Target, a DUF5069 domain-containing protein: MIPLVSSLCYGPLGMCQLPRTWWKVSLNASGRLADDYPEATGGLDSMVLDRLGLDKARALAHIHEHRSDYLTFEAWVIEQVGAPAADLRDEWNGFIADRVHKQEKIDDIYGTLDFSRDAGITSAVILNQLEDWHFWYERDLTGNELDSWRGRVVPLVSTLDYGPLGVCQLPRTWHKVLLEAAGLLHADYPGLGGGLDKRVVVDVLGLDRDEVNDHLNAARPSYMRFETWVRERIGHRDVSGAIVEWNEFVRTREHGSAEKRADIHNNLGRPDDGSLPTSATVLNQIEDWHFAHGALQSVS

Starting minibinder: SLEEEEERLLRDLERKLRRAKRDPEAFKEAFPETYLEAIRFALEHYPPEERDSFLDKYERVRERIYKEVKELRR

All structures and effects described here were computed, and none was measured.

## Variant 1

The E29A/P32K variant probably bound far less strongly than the starting design, which remained the reference, or best design so far. Binder Glu29 had rested against target Arg237, and binder Pro32 against target Gly206 and Val239. No reliable complex emerged, perhaps because a long, charged lysine fitted poorly where compact proline had been.

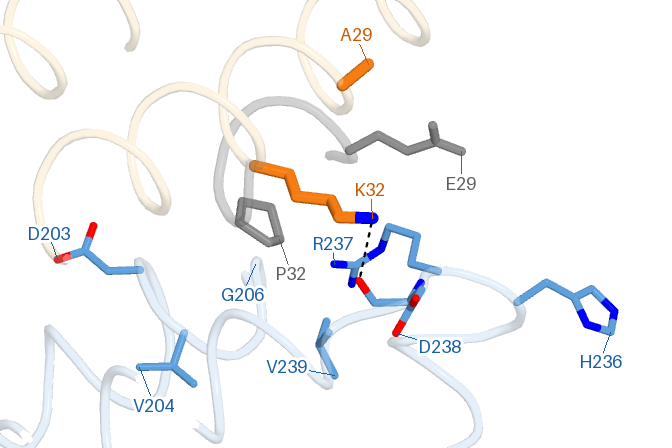
P32K and E29A near target Gly206, Arg237 and Val239, with old side chains gray, new ones orange and target residues blue. These views use one predicted model apiece and draw its polar contacts as dashes; the text follows the consensus of the predictions, so the two can differ.

## Variant 2

For this binder, E59L, E63R and Y66R were predicted to hinder binding severely. On binder helix 3, both glutamates had formed salt bridges with target Lys198, and the tyrosine had hydrogen-bonded to target Asp208. The variant could not be placed with confidence, possibly because Lys198 lost both acidic partners.

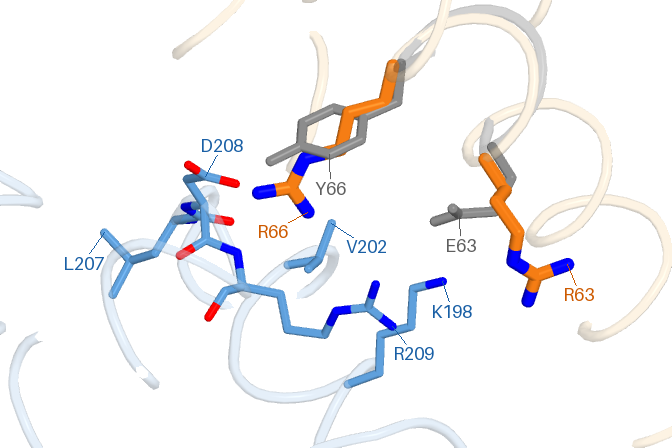
Y66R and E63R overlaid on the reference pose, near target Lys198 and Asp208.

## Variant 3

When R51F and L55V were applied, contact with the target was expected to weaken sharply. Binder Arg51 and Leu55 had both leaned on target Phe249, with the arginine also hydrogen-bonding to target Thr252. The new pose was uncertain, but a phenylalanine side chain cannot make that bond, and valine has less reach than leucine.

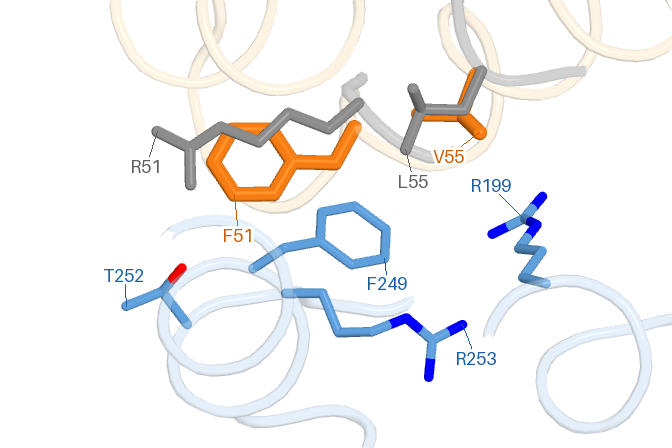
R51F and L55V beside target Phe249 and Thr252.

## Variant 4

Predicted binding after E6L, L43P and Y66R was much weaker, with no dependable pose. Binder Glu6 had made no steady contact, whereas Leu43 had lain against target Glu245, Glu248 and Phe249. Proline may have distorted binder helix 2, and the tyrosine that bonded to target Asp208 was again missing.

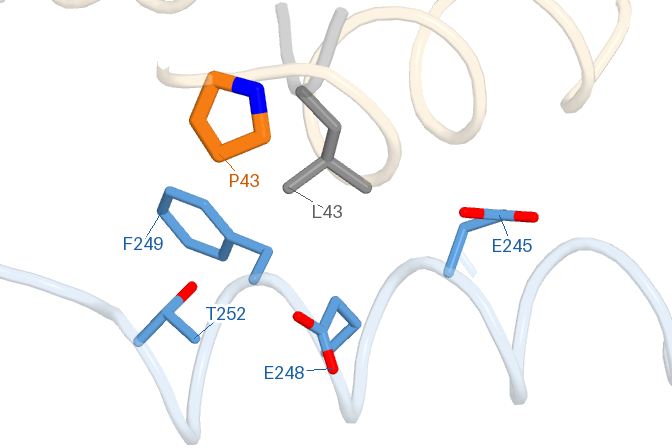
L43P overlaid on the reference pose, facing target Glu245, Glu248 and Phe249.

## Variant 5

The computed verdict on K28I, L55Q and R62Y was greatly reduced binding. Binder residue 28 shifted from target Arg237 to Gly206 and Leu207, and binder Gln55 set a polar amide against target Phe249. Binder Tyr62 touched target Lys198 and Val202 but lacked arginine's salt bridge to Asp203, which binder Glu59 now approached. Poorer charge pairing may have contributed.

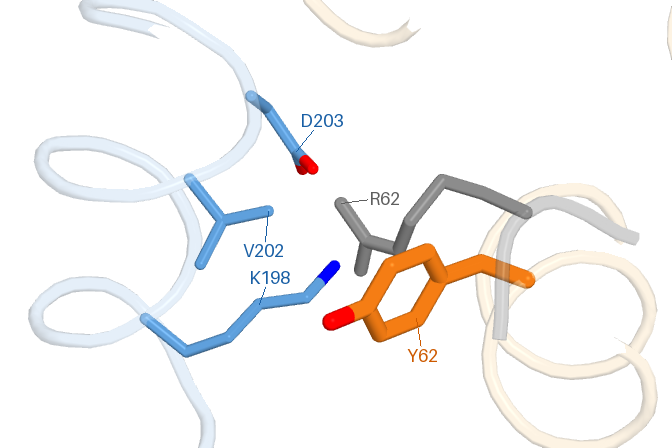
R62Y among target Lys198, Val202 and Asp203.

## Variant 6

With Y35S, I39Y and Y58R engineered in, the binder was modelled as an essentially unchanged partner, and the mutations were not kept. Binder Ser35 gave up contact with target Val204 and Trp246 but hydrogen-bonded to the Asp203 backbone. Binder Tyr39 added a hydrogen bond to that aspartate, and Arg58 a salt bridge. These polar gains may have offset the lost packing.

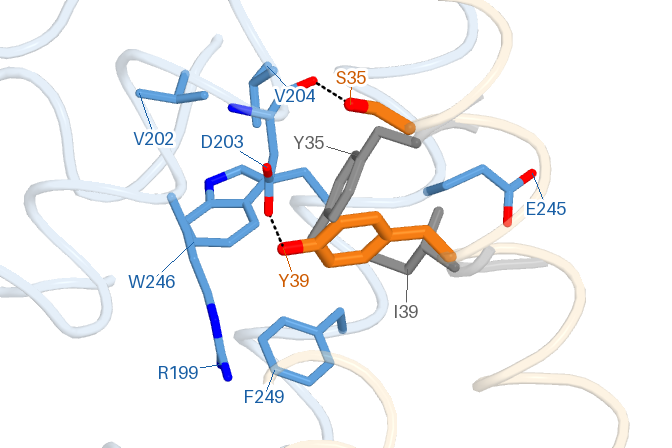
I39Y and Y35S near target Asp203, Val204, Trp246 and Phe249.

## Variant 7

The K28A/Y35F variant was predicted to bind more strongly and became the reference. Binder Phe35 kept tyrosine's contacts with target Asp203, Val204 and Trp246. Binder Ala28 only grazed target Arg237, where lysine had packed, and binder Leu55 gained contact with target Arg199. Dropping the hydroxyl may have made the ring easier to bury, although neither mutation was tested alone.

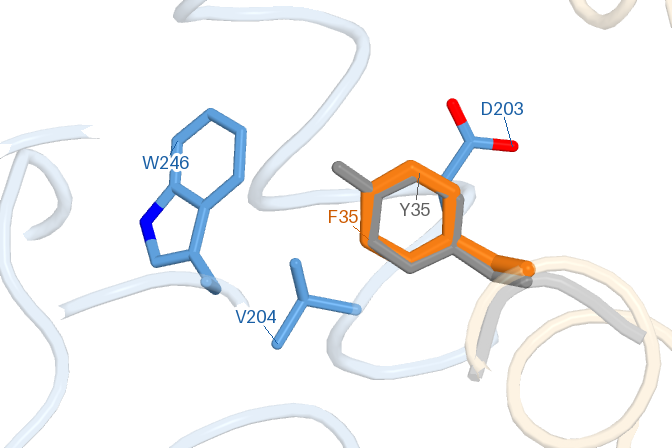
Y35F against target Asp203, Val204 and Trp246.

## Variant 8

For this binder, E49D, D52V and E63Q greatly hindered modelled binding and left no trustworthy pose. Binder Asp52 had formed salt bridges with target Arg199 and Arg253, and binder Glu63 with target Lys198. Removing both charges plausibly cost that attraction, while binder position 49, previously near target Glu254, stayed acidic.

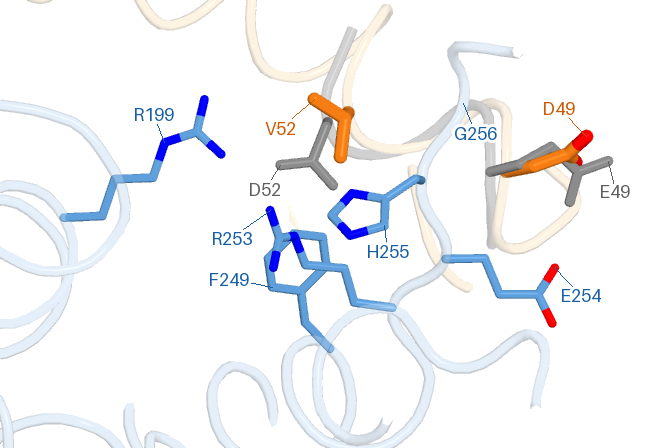
D52V and E49D near target Arg199, Arg253 and Glu254.

## Variant 9

When F35K, R40K and Y58H were applied, the hold on the target was expected to weaken drastically. Binder Arg40 had paired with target Glu245, while binder Tyr58 had only brushed target Asp203. No convincing complex was found. One possible cause was the charge replacing binder Phe35, which had sat against the hydrophobic target residues Val204 and Trp246.

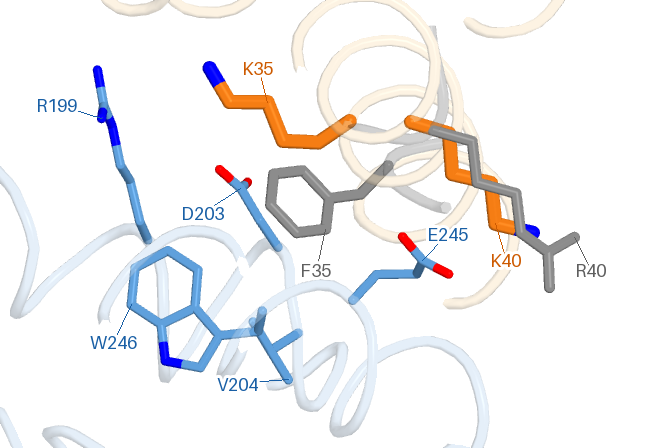
F35K and R40K near target Val204, Glu245 and Trp246.

## Variant 10

Computed binding after F35Y, R51Y and L55Y was far weaker. Binder Tyr35 kept the same neighbours, but Tyr51 lost the hydrogen bond to target Thr252, and binder Tyr55 left target Phe249. Binder Ile39 also parted from target Trp246, and binder Leu43 from target Glu245 and Phe249, suggesting that the added rings disturbed nearby packing.

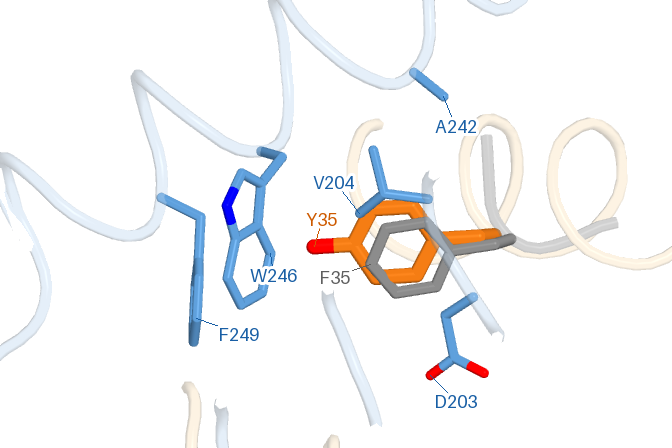
F35Y beside target Asp203, Val204 and Trp246.

## Variant 11

The predicted verdict on F35N and L36S was heavily reduced binding. Binder Asn35 retained target Asp203 but lost Val204 and Trp246. Binder Ser36 exchanged packing against target Gly241 and Glu245 for a hydrogen bond to the latter, and binder Leu43 and Arg51 came away from target Phe249. The small polar residues apparently could not replace the hydrophobic surface.

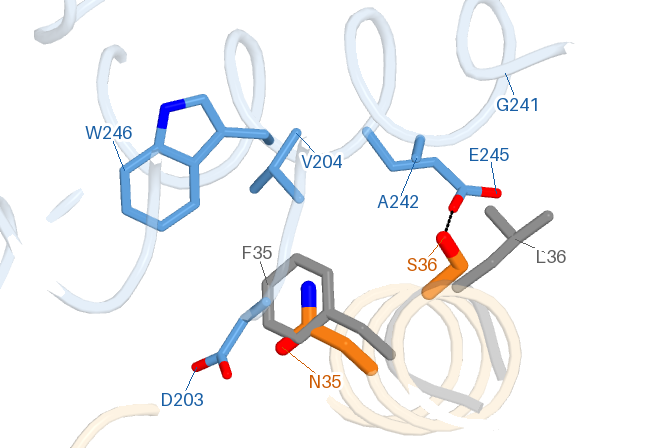
F35N and L36S near target Asp203, Gly241, Glu245 and Trp246.

## Variant 12

With E29A, R40E and E49K built in, the binder was predicted to be a tighter partner and became the reference. Binder Lys49 only skimmed the target loop from Glu254 to Gly256, but it removed a like-charge pairing with Glu254. That relief may have outweighed binder Glu40 trading a salt bridge with target Glu245 for a like-charge contact.

Binder Ala29 scarcely reached target Arg237. Its acceptance here hinted that P32K had been the larger problem in variant 1.

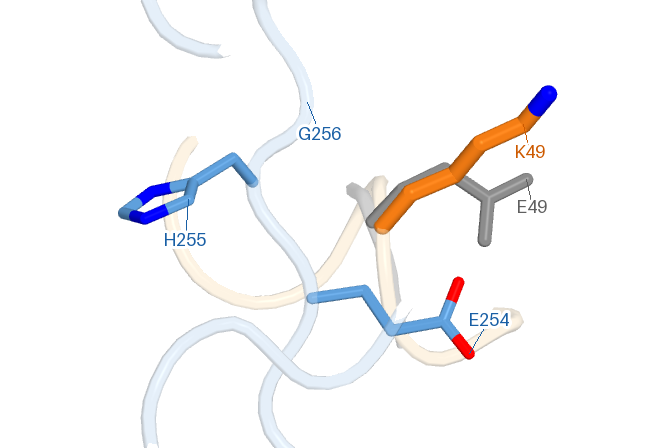
E49K beside target Glu254, His255 and Gly256.

## Variant 13

The P48Y/K49S variant was expected to bind less strongly. Binder Tyr48 kept proline's contact with target Glu254 and added Thr252, while binder Ser49 remained at the fringe. However, binder Ile39 and Leu43 lost target Trp246 and Phe249, respectively, so the gain at the edge may have come at the expense of central packing.

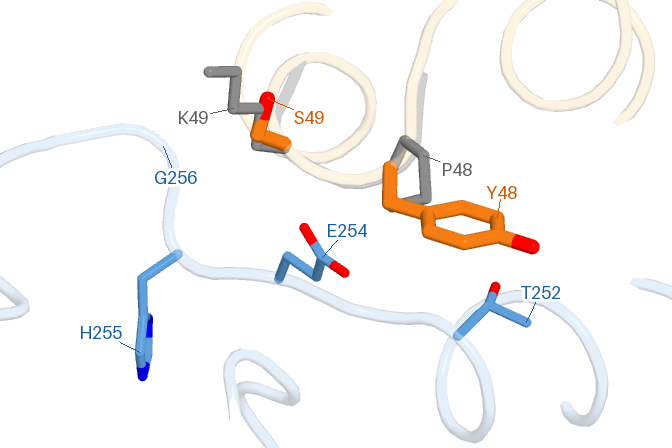
P48Y and K49S near target Thr252, Glu254 and His255.

## Variant 14

For this binder, F31L, E63D and V69A helped predicted binding, and all three were carried into the reference. Binder Leu31 touched target Gly206 as well as Val202, although binder Pro32 lost its own contact with that glycine. Binder Asp63 preserved the salt bridge to target Lys198, and binder position 69 still made no steady contact. These small shifts did not clearly explain the gain.

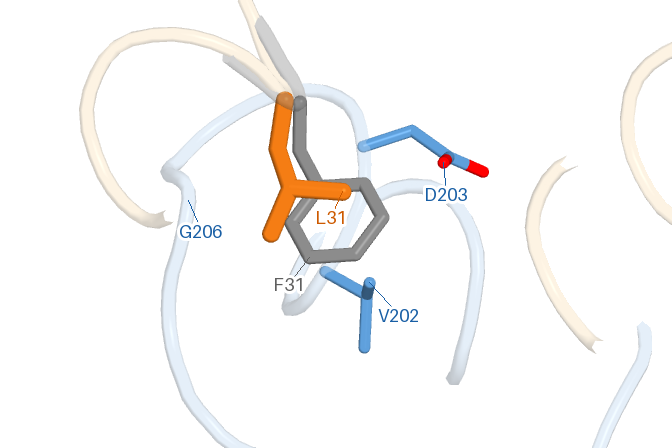
F31L beside target Val202 and Gly206.

## Variant 15

When A28D, I39H and D56Y were applied, modelled contact with the target weakened greatly. Binder Asp28 kept alanine's backbone hydrogen bond with target Arg237. Binder His39 no longer reached target Trp246, and binder Tyr56 gave up the salt bridge to target Arg199. Either loss could have mattered.

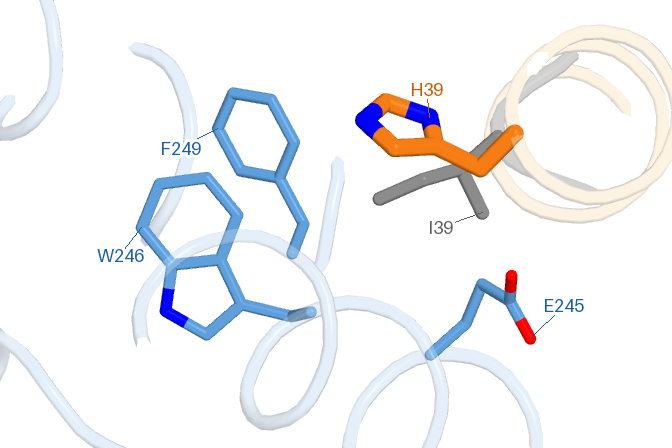
I39H near target Glu245, Trp246 and Phe249.

## Variant 16

Predicted binding after E40D, D52I and Y66W was weaker. Binder Asp40 remained an acid beside target Glu245. Binder Ile52 still met target Phe249 but lost the salt bridges to Arg199 and Arg253. Binder Trp66 lay against target Val202 and Asp208 without tyrosine's hydrogen bonds to Asp208 and the Arg209 backbone. Packing alone seemed not to replace these polar links.

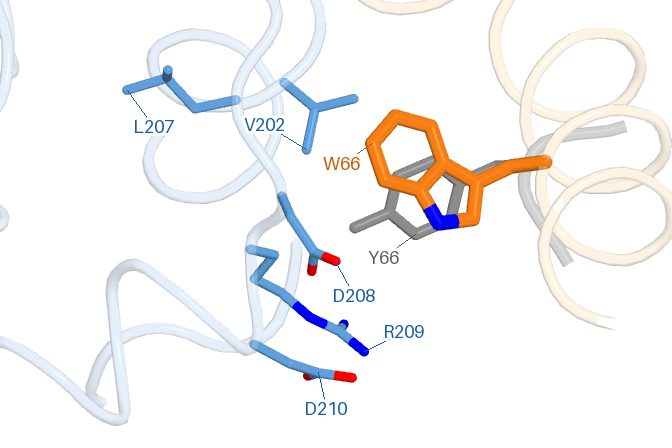
Y66W near target Val202, Asp208 and Arg209.

## Variant 17

The computed verdict on F35K and R62N was much reduced binding, without a credible pose. Binder Arg62 had touched target Val202 and paired with Asp203, a salt bridge that asparagine cannot form. Lysine again replaced the binder ring next to target Val204 and Trp246, so both mutations may have contributed.

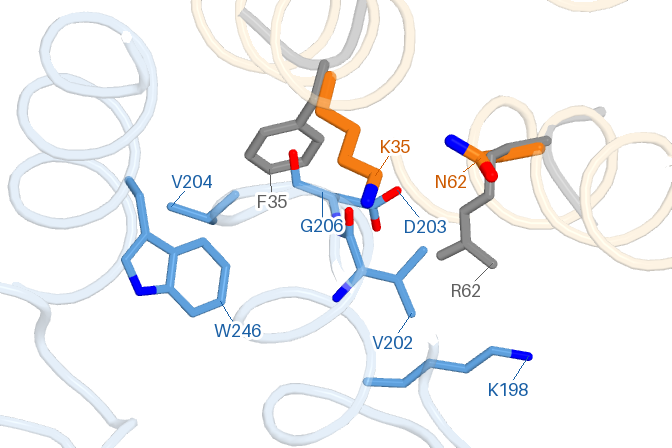
F35K and R62N overlaid on the reference pose, near target Asp203, Val204 and Trp246.

## Final design and target preferences

The best design was variant 14, which carried K28A, E29A, F31L, Y35F, R40E, E49K, E63D and V69A. It was predicted to bind far better than the start, with a confidently modelled interface.

Final sequence: SLEEEEERLLRDLERKLRRAKRDPEAFAAALPETFLEAIEFALEHYPPKERDSFLDKYERVRDRIYKEAKELRR

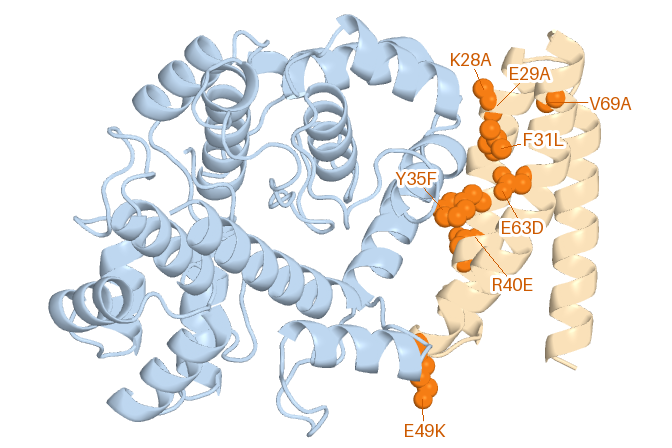
The final complex, with the target pale blue, the binder pale orange and side chains that differ from the start as orange spheres.

Because mutations always came in groups, preferences at single positions were inferred. On binder helix 2, the predictions favored a hydrophobic face of Leu31, Pro32, Phe35, Leu36, Ile39 and Leu43, covering target Val202, Val204, Val239, Trp246 and Phe249 and their neighbours. Binder Arg51 and Leu55 completed the packing around target Phe249.

On binder helix 3, they favored complementary polar groups: acids at 52, 56, 59 and 63 for target Lys198, Arg199 and Arg253, arginine at 62 for target Asp203, and tyrosine at 66 and lysine at 70 for the target's Asp208 loop. Lysine at binder position 49 avoided placing an acid beside target Glu254.

The predictions disfavored variants that removed the helix 3 salt bridges or gave the binder lysine at 32 or 35, proline at 43, or aromatic rings at 51 or 55. A small polar residue at 35 was tolerated only alongside new bonds to target Asp203.